Mutating a nanobody against ribosomal protein bS20

The target is bS20, a protein of the small ribosomal subunit, here from a Planctomycetota bacterium. The site is mostly helical and mixes hydrophobic side chains with polar and charged ones.

Target sequence: MANSLQAKKRIRQNEKSRLRNKGAKSEIKTLTKKFHSMVESQDKAGAESAFQELSSCLDKAAKNNLYHRNNIARQKSTIAGLLAGLNG

Starting nanobody: EVQLVESGGGLVQPGGSLRLSCAASGFTSNIIAMAWFRQAPGKEREFVAESRKRRPPRYGASVVGRFTMSRDDSKNTVYLQMNSLRAEDTAVYYCAAYKWTSDGLLGSYWGQGTLVTVSS

A model of the two together, with the target as the first chain:
């Protein structure tokens, strides 16, 4: 049976983890919008830079178990396909 | 969920023409682009064409001037008109759709492909 100090530690760590995960998901959404905006404007250099930044963020999310690795693989395949349309 | 079905592939002689179709069904709202890719045996998948709203279609360098992408919104269908076909165009042609997911991310959906063989 956990004592009250162990229970308080779990509550504090759960809240810290929840805030970290919310921030990471928000960053991925922001980077996804940035990437898409560069693709829509046909800015090849900008889209390539945004692709690398988004890919790095997705790799970190998979390493930190924020998303399932299959979800991350699908996201990376999707943005690679959109980038291929620019570089044609 | 979006389902894509390609059709129109077949055997054609060099210099000939084919028209591929890709019919979309399911939850087709929020599709931002549709595209054609192709893959020849032993080669990497290659971009062929892309259509977005309110923009001219874009084409891969190997097909520009020979292929034309179009759409029929009443049938939820995109087309690839392939003219002046060459042996190098022999491949399985795949249709793709890109859309925003409910998570605020991007998703892609793919058909099973249709075979085009250009041979004498």
């Amino acid at each position: 049976m956990a004592n009250s100090l162990q229970a308080k530690k779990r509550i504090r760590q759960n809240e810290k983890s929840r805030l970290r995960n919310k921030g990471a998901k928000s960053e991925i959404k922001t980077l996804t919008k940035k990437f898409h905006s560069m693709v829509e404007s046909q800015d090849k250099a900008g889209a390539e830079s945004a692709f690398q930044e988004l890919s790095s963020c997705l790799d970190k999310a998979a390493k930190n178990n924020l998303y399932h690795r299959n979800n991350i693989a699908r996201q990376k395949s999707t943005i690679a396909g959109l980038l291929a349309g620019l570089n044609g | 969920e979006v389902q894509l079905v390609e059709s129109g592939g077949g055997l054609v002689q060099p210099g000939g023409s084919l028209r591929l179709s890709c019919a979309a069904s399911g939850f087709t709202s929020n599709i931002i682009a549709m595209a054609w890719f192709r893959q020849a045996p032993g080669k990497e998948r290659e971009f062929v064409a892309e259509s977005r709203k309110r923009r001219p279609p874009r084409y891969g360098a190997s097909v520009v001037g020979r292929f034309t992408m179009s759409r029929d919104d009443s049938k939820n269908t995109v087309y690839l008109q392939m003219n002046s076909l060459r042996a190098e165009d022999t491949a399985v042609y795949y249709c793709a759709a890109y859309k925003w997911t409910s998570d605020g991310l991007l998703g892609s959906y793919w058909g099973q492909g249709t075979l085009v063989t250009v041979s004498s």

Every structure and outcome here reflects a computed view of the interface, not a lab result. Numbering is sequential along each chain, with no antibody scheme.

At the start, the binder's CDR3 lies against target Lys29, Thr32, His36, Gln75, Thr78 and Leu82, while CDR2 reaches target Glu40 and Leu86. Framework residues cover the target's C-terminal end. Each step is compared with the template, meaning the best design so far.

1. Leu106Phe with Ser108Pro seems to diminish predicted affinity sharply. In the template, binder Leu106 rests on target Thr32, and binder Ser108 hydrogen-bonds to target Thr78 through both backbone and side chain. The variant has no reliable pose. Extra bulk and the loss of serine's hydroxyl and amide hydrogen are plausible causes that cannot be separated here. The template stays.

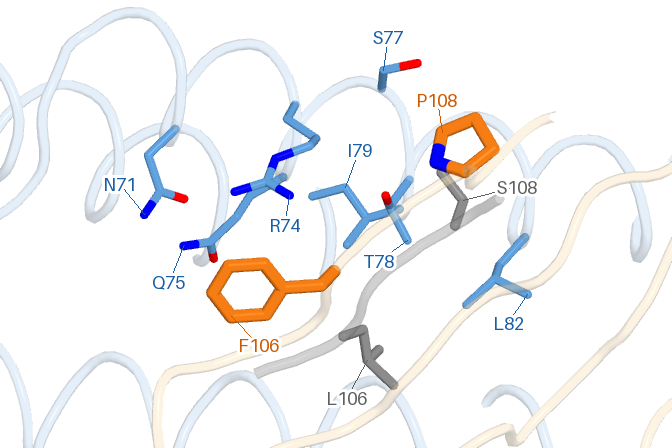
Leu106Phe and Ser108Pro, with old side chains gray, new ones orange, and target residues including Gln75, Thr78 and Leu82 blue. Each close-up shows one of several predicted models, with close polar atoms joined by dashes; only those that persist from model to model count as bonds in the text.

2. According to the prediction, Gly104Phe with Ser108Leu makes the binder far worse at holding the target. Binder Gly104 only grazes target Lys29 and Thr32, and the mutant cannot be placed with confidence. Phenylalanine may restrict the loop, while leucine cannot reproduce serine's side-chain bond to target Thr78. Neither is kept.

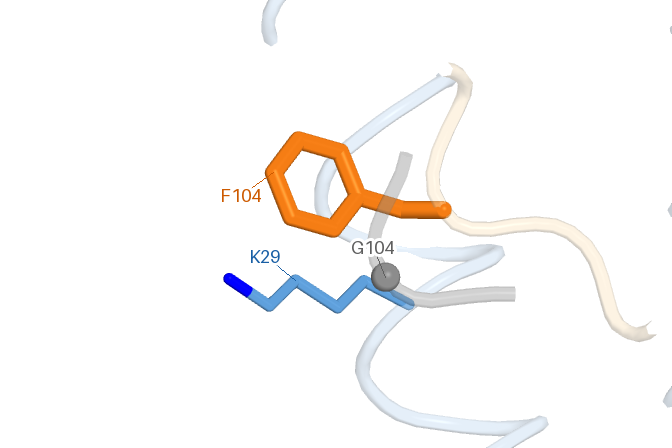
Gly104Phe beside target Lys29.

3. Trp100Asp with Leu106Asn is strongly unfavorable for predicted binding. The original tryptophan covers target Thr32, Lys33 and His36, and the leucine shares Thr32. No dependable pose emerges after the swap, perhaps because two small polar groups replace so much hydrophobic surface. Both are dropped.

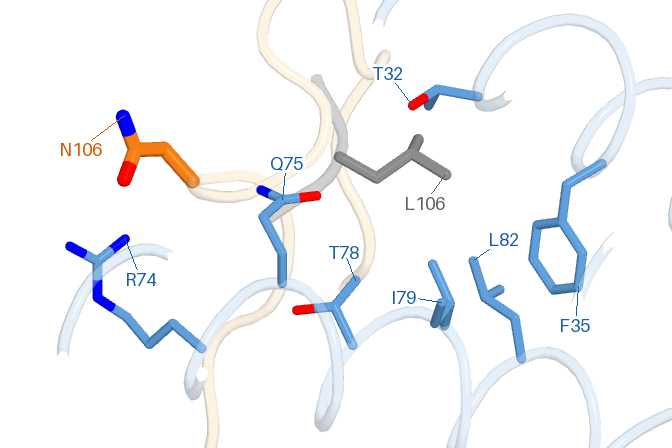
Leu106Asn laid onto the earlier design's pose, near target Thr32, Phe35 and Thr78.

4. Arg58Tyr with Leu105Val appears to cut modelled affinity severely. Binder Arg58 sits near the like charge of target Lys44 but bonds to the backbone of target Gly85 and Leu86. Binder Leu105 leans on target Lys29 and Gln75. The new pose is too uncertain to read, though any relief of repulsion is apparently outweighed. The template is unchanged.

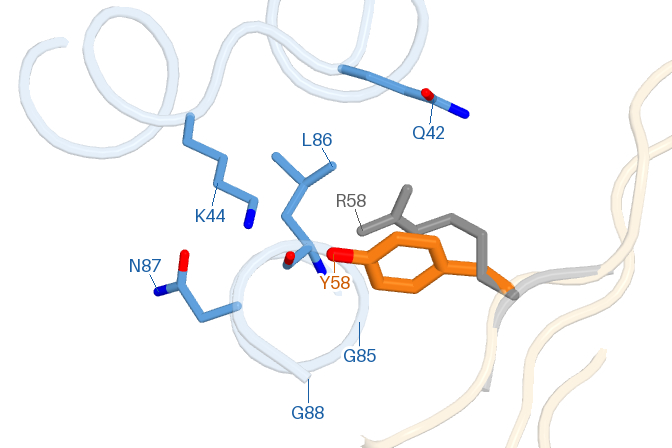
Arg58Tyr superimposed on the earlier design's pose, near target Lys44, Gly85 and Leu86.

5. The prediction has Arg55Thr with Leu105Thr making the binder worse at holding the target. Binder Arg55 bonds to the backbone of target Glu40, whereas threonine merely brushes target Gln42. Binder Thr105 keeps target Gln75 but loses Lys29, and the backbone bond from binder Leu106 to Gln75 goes too. Threonine may be too short at either position, and the pair is discarded.

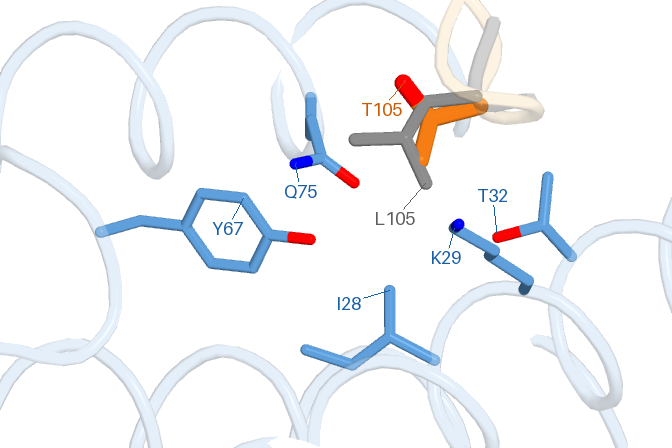
Leu105Thr among target Lys29, Tyr67 and Gln75.

6. Gly107Thr is favorable for computed binding. Glycine hardly reaches target Thr78, while threonine brings a hydroxyl and hydrogen-bonds to target Arg74. The backbone of binder Ser108 also picks up that arginine. Some contacts disappear, including the bond from binder Ala61 to target Gly88. The benefit may come from the new bonds or from a less flexible loop. Thr107 joins the template.

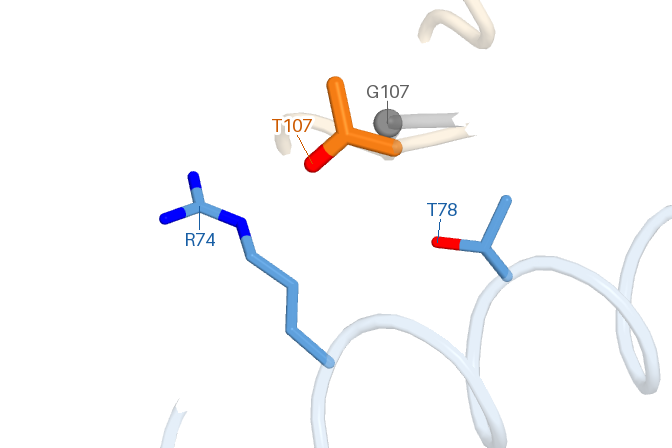
Gly107Thr with target Arg74 and Thr78.

7. Glu50Gln with Tyr59Ser seems to enhance predicted affinity. Binder Glu50 only skims target Leu82 and Gly85, but glutamine settles against Gly85, plausibly because a neutral amide is easier to bury on this uncharged patch. Binder Ser59 gives up tyrosine's faint touch on target Gly88. Nearby, binder Arg52 gains contact with target Val39 and a bond to Gln42. Both mutations are carried forward, their separate contributions unknown.

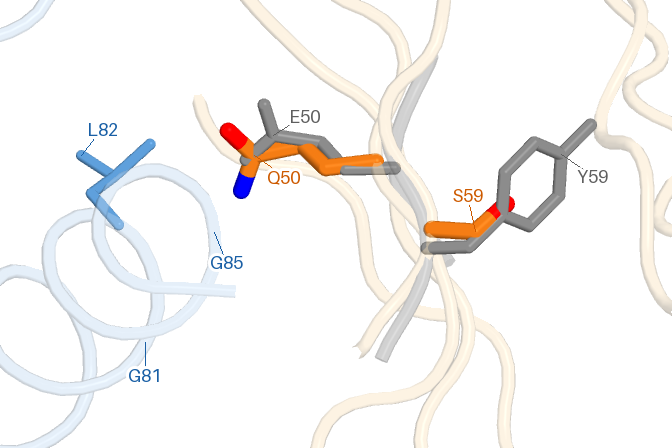
Glu50Gln and Tyr59Ser with target Gly81, Leu82 and Gly85.

8. According to the prediction, Arg52Tyr with Gly104Arg makes the binder better at holding the target. Binder Tyr52 hydrogen-bonds to target His36 and lies against Val39, Glu40 and Leu82, a mixed surface suited to a ring with a polar tip. The old arginine's salt bridge to target Glu40 passes to binder Lys53. Binder Arg104 lands near the like charge of target Lys29, so it may simply be tolerated. Both enter the template.

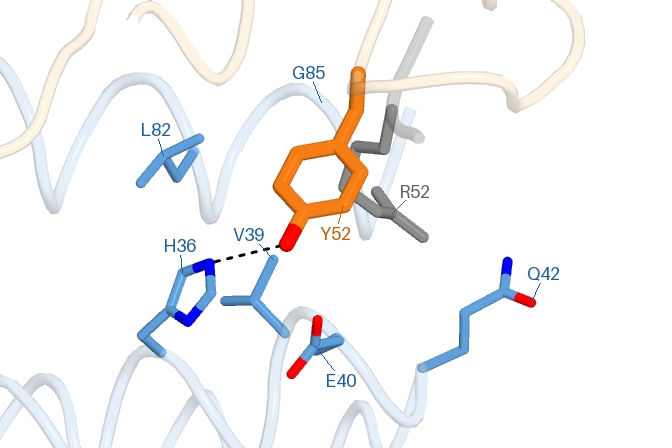
Arg52Tyr among target His36, Val39, Glu40 and Leu82.

9. Gln50Tyr with Asp103Asn comes out strongly unfavorable in the model. In the template, binder Gln50 bonds to the backbone of target Gly81. The pose now shifts, and Tyr50 takes up target His36, Val39, Glu40 and Leu82, while binder Tyr52 loses its His36 bond and Val39 contact. Binder position 103 moves from the edge of target Lys29 to Tyr67. The binder's two tyrosines may be competing for one patch. The template stands.

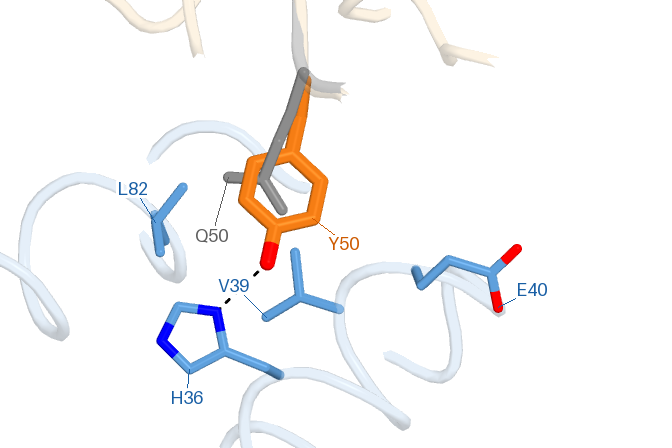
Gln50Tyr with the old binder laid onto the new pose, near target His36, Val39, Glu40 and Leu82.

10. Tyr98Leu with Leu105Phe seems to lower expected affinity greatly. Binder Tyr98 spans target Thr78, Gly81 and Leu82, of which leucine retains only Thr78. Binder Phe105 reaches new partners, including target Ile28, Leu58 and Ile72, but the pose moves and binder Gln50 loses target Gly81 and Gly85. The new packing apparently fails to repay those losses, and neither mutation is retained.

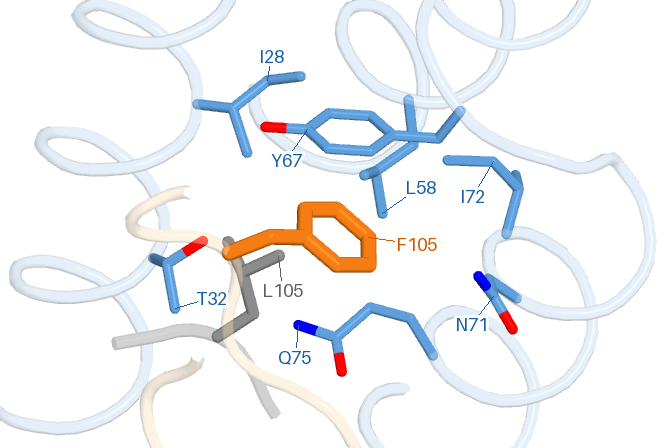
Leu105Phe among target Ile28, Leu58, Tyr67 and Ile72.

11. Arg58Tyr with Leu106Asn is predicted to leave the binder much worse at holding the target. Binder Tyr58 lies along target Gly85, Leu86 and Asn87 but lacks arginine's bond to the Leu86 backbone. Binder Asn106 trades packing on target Thr32 for bonds to His36 and Gln75, while binder Tyr52 loses its own His36 bond. Burying an amide may cost more than those bonds return. Both are set aside.

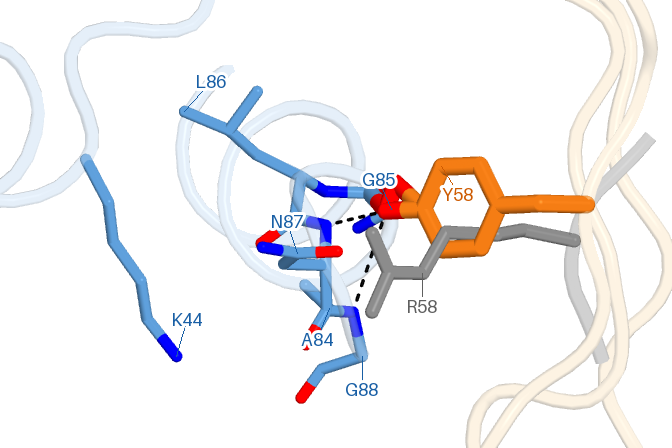
Arg58Tyr beside target Lys44, Gly85, Leu86 and Asn87.

12. Leu105Phe alone is unfavorable for predicted binding. The ring keeps leucine's contacts with target Tyr67 and Gln75 but loses Lys29. Farther off, binder Gln50 loses its bond to target Gly81 and binder Tyr52 leaves target Leu82, suggesting that bulk here disturbs how CDR2 sits. Leucine stays.

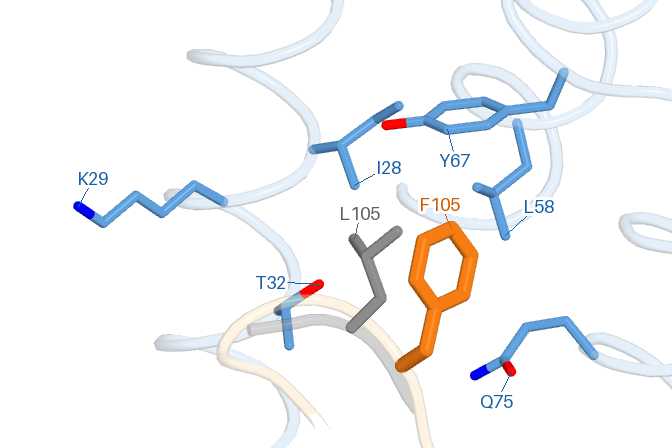
Leu105Phe near target Lys29, Tyr67 and Gln75.

13. Leu106Trp seems to diminish computed affinity steeply. Leucine fits against target Thr32 and Thr78, whereas the indole reaches target Phe35, His36, Ile79 and Leu82. That looks like good hydrophobic packing, but the bonds from binder Gln50 to target Gly81 and binder Tyr52 to target His36 both vanish. The large ring probably unsettles its surroundings, and it is not adopted.

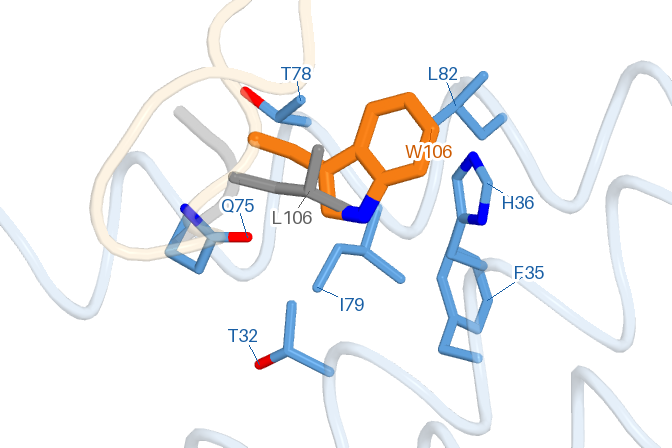
Leu106Trp among target Phe35, His36, Ile79 and Leu82.

14. According to the prediction, Tyr52Phe with Leu106Val makes the binder far worse at holding the target. Phenylalanine preserves the packing on target Val39, Glu40 and Leu82 but has no hydroxyl for His36. Valine exchanges target Thr32 for His36, and the salt bridge from binder Lys53 to target Glu40 breaks. The hydroxyl may matter, although valine could equally be responsible. The template is retained.

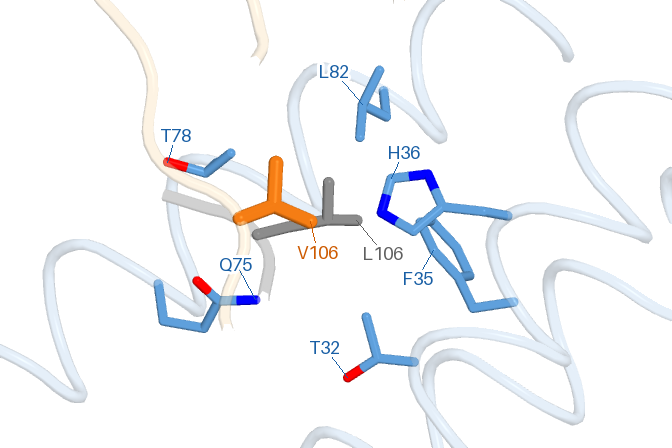
Leu106Val near target Thr32, His36 and Thr78.

15. Tyr98Gln with Leu106Gln is heavily unfavorable in the model. Both original side chains press on target Thr78, with the tyrosine also covering Gly81 and Leu82. The variant yields no trustworthy pose, possibly because flexible amides substitute poorly for that nonpolar cover. Neither goes forward.

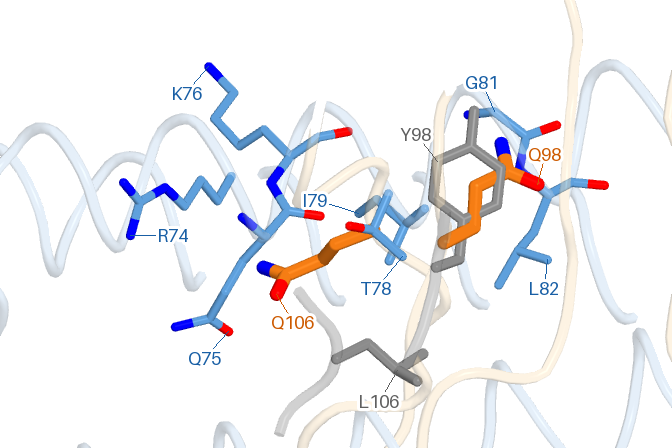
Tyr98Gln and Leu106Gln laid onto the earlier design's pose, near target Thr78, Gly81 and Leu82.

16. Leu106His with Ser108Pro appears to reduce predicted affinity drastically. Histidine loses target Thr32 and scarcely meets Thr78. Proline touches target Thr78 but lacks serine's backbone bond to it, consistent with having no amide hydrogen. Binder Tyr52 also slips off target Leu82. The pair is dropped.

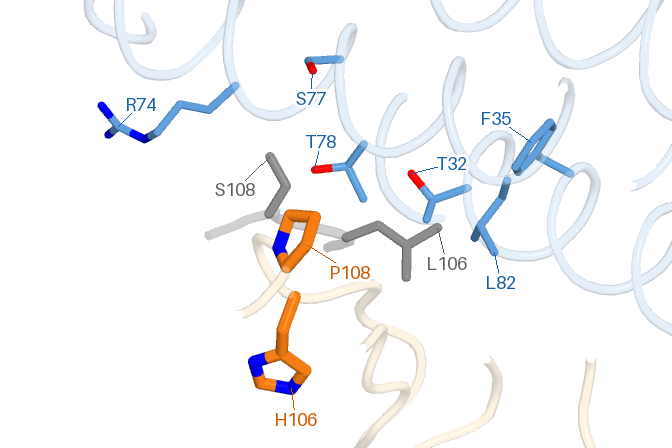
Leu106His and Ser108Pro near target Thr32, Ser77 and Thr78.

17. Leu105Ala with Ser108Gln is computed to make the binder much worse at holding the target. Alanine has no lasting contact where leucine meets target Lys29, Tyr67 and Gln75. Glutamine gains a bond to target Ser77 but gives up the backbone bond to Thr78, and binder Leu106 loses target Thr32. Either change could loosen CDR3, and neither is kept.

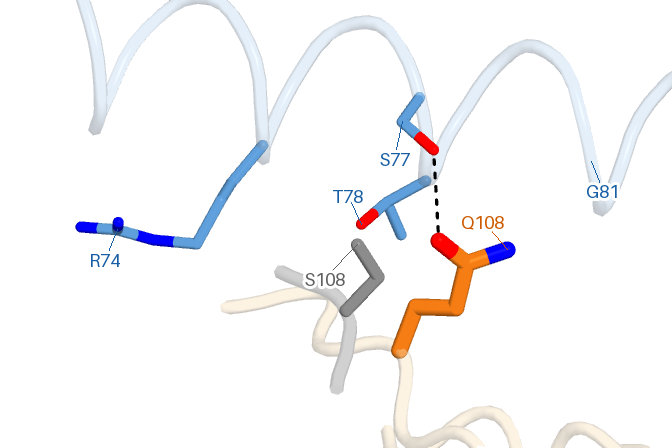
Ser108Gln beside target Arg74, Ser77, Thr78 and Gly81.

The best design is the template from step 8, carrying Glu50Gln, Arg52Tyr, Tyr59Ser, Gly104Arg and Gly107Thr. It is predicted to be far better than the start, with a confidently modelled interface.

Final sequence: EVQLVESGGGLVQPGGSLRLSCAASGFTSNIIAMAWFRQAPGKEREFVAQSYKRRPPRSGASVVGRFTMSRDDSKNTVYLQMNSLRAEDTAVYYCAAYKWTSDRLLTSYWGQGTLVTVSS

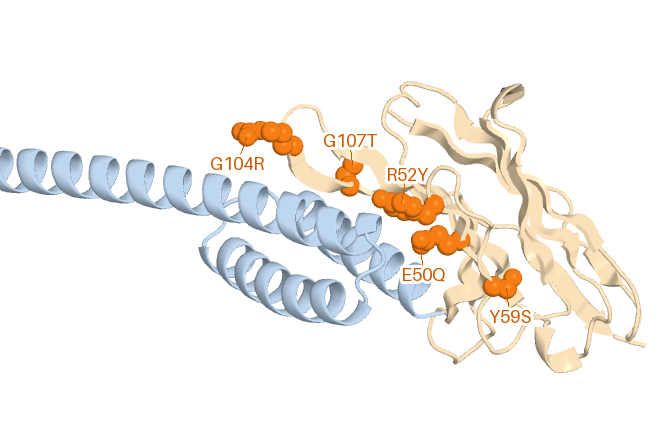
The whole final complex, with the target pale blue, the binder pale orange, and side chains that differ from the start as orange spheres.

For this target, the predictions favor a hydrophobic CDR3 with closely fitted side chains: Tyr98 over target Thr78, Gly81 and Leu82, Trp100 on target Thr32 and His36, Leu105 against target Lys29, Tyr67 and Gln75, and Leu106 on target Thr32 and Thr78. Threonine is preferred to glycine at binder position 107, and in the final model both it and Ser108 make backbone bonds to target Thr78.

In CDR2, they favor neutral Gln50 by target Gly81 and Gly85, Tyr52 bonded to target His36, and basic Lys53 and Arg55 around target Glu40. Binder Phe47 and Arg58 hold the stretch from target Ala84 to Leu86.

The clearest things to avoid, each tested alone, are phenylalanine at binder position 105 and tryptophan at 106. Smaller or polar replacements for the hydrophobic CDR3 residues, tyrosine at 50 or 58, and substitutions of Ser108 also fare poorly, though only paired mutations support this. Added packing tends not to help in these predictions when it displaces the hydrogen bonds made by CDR2.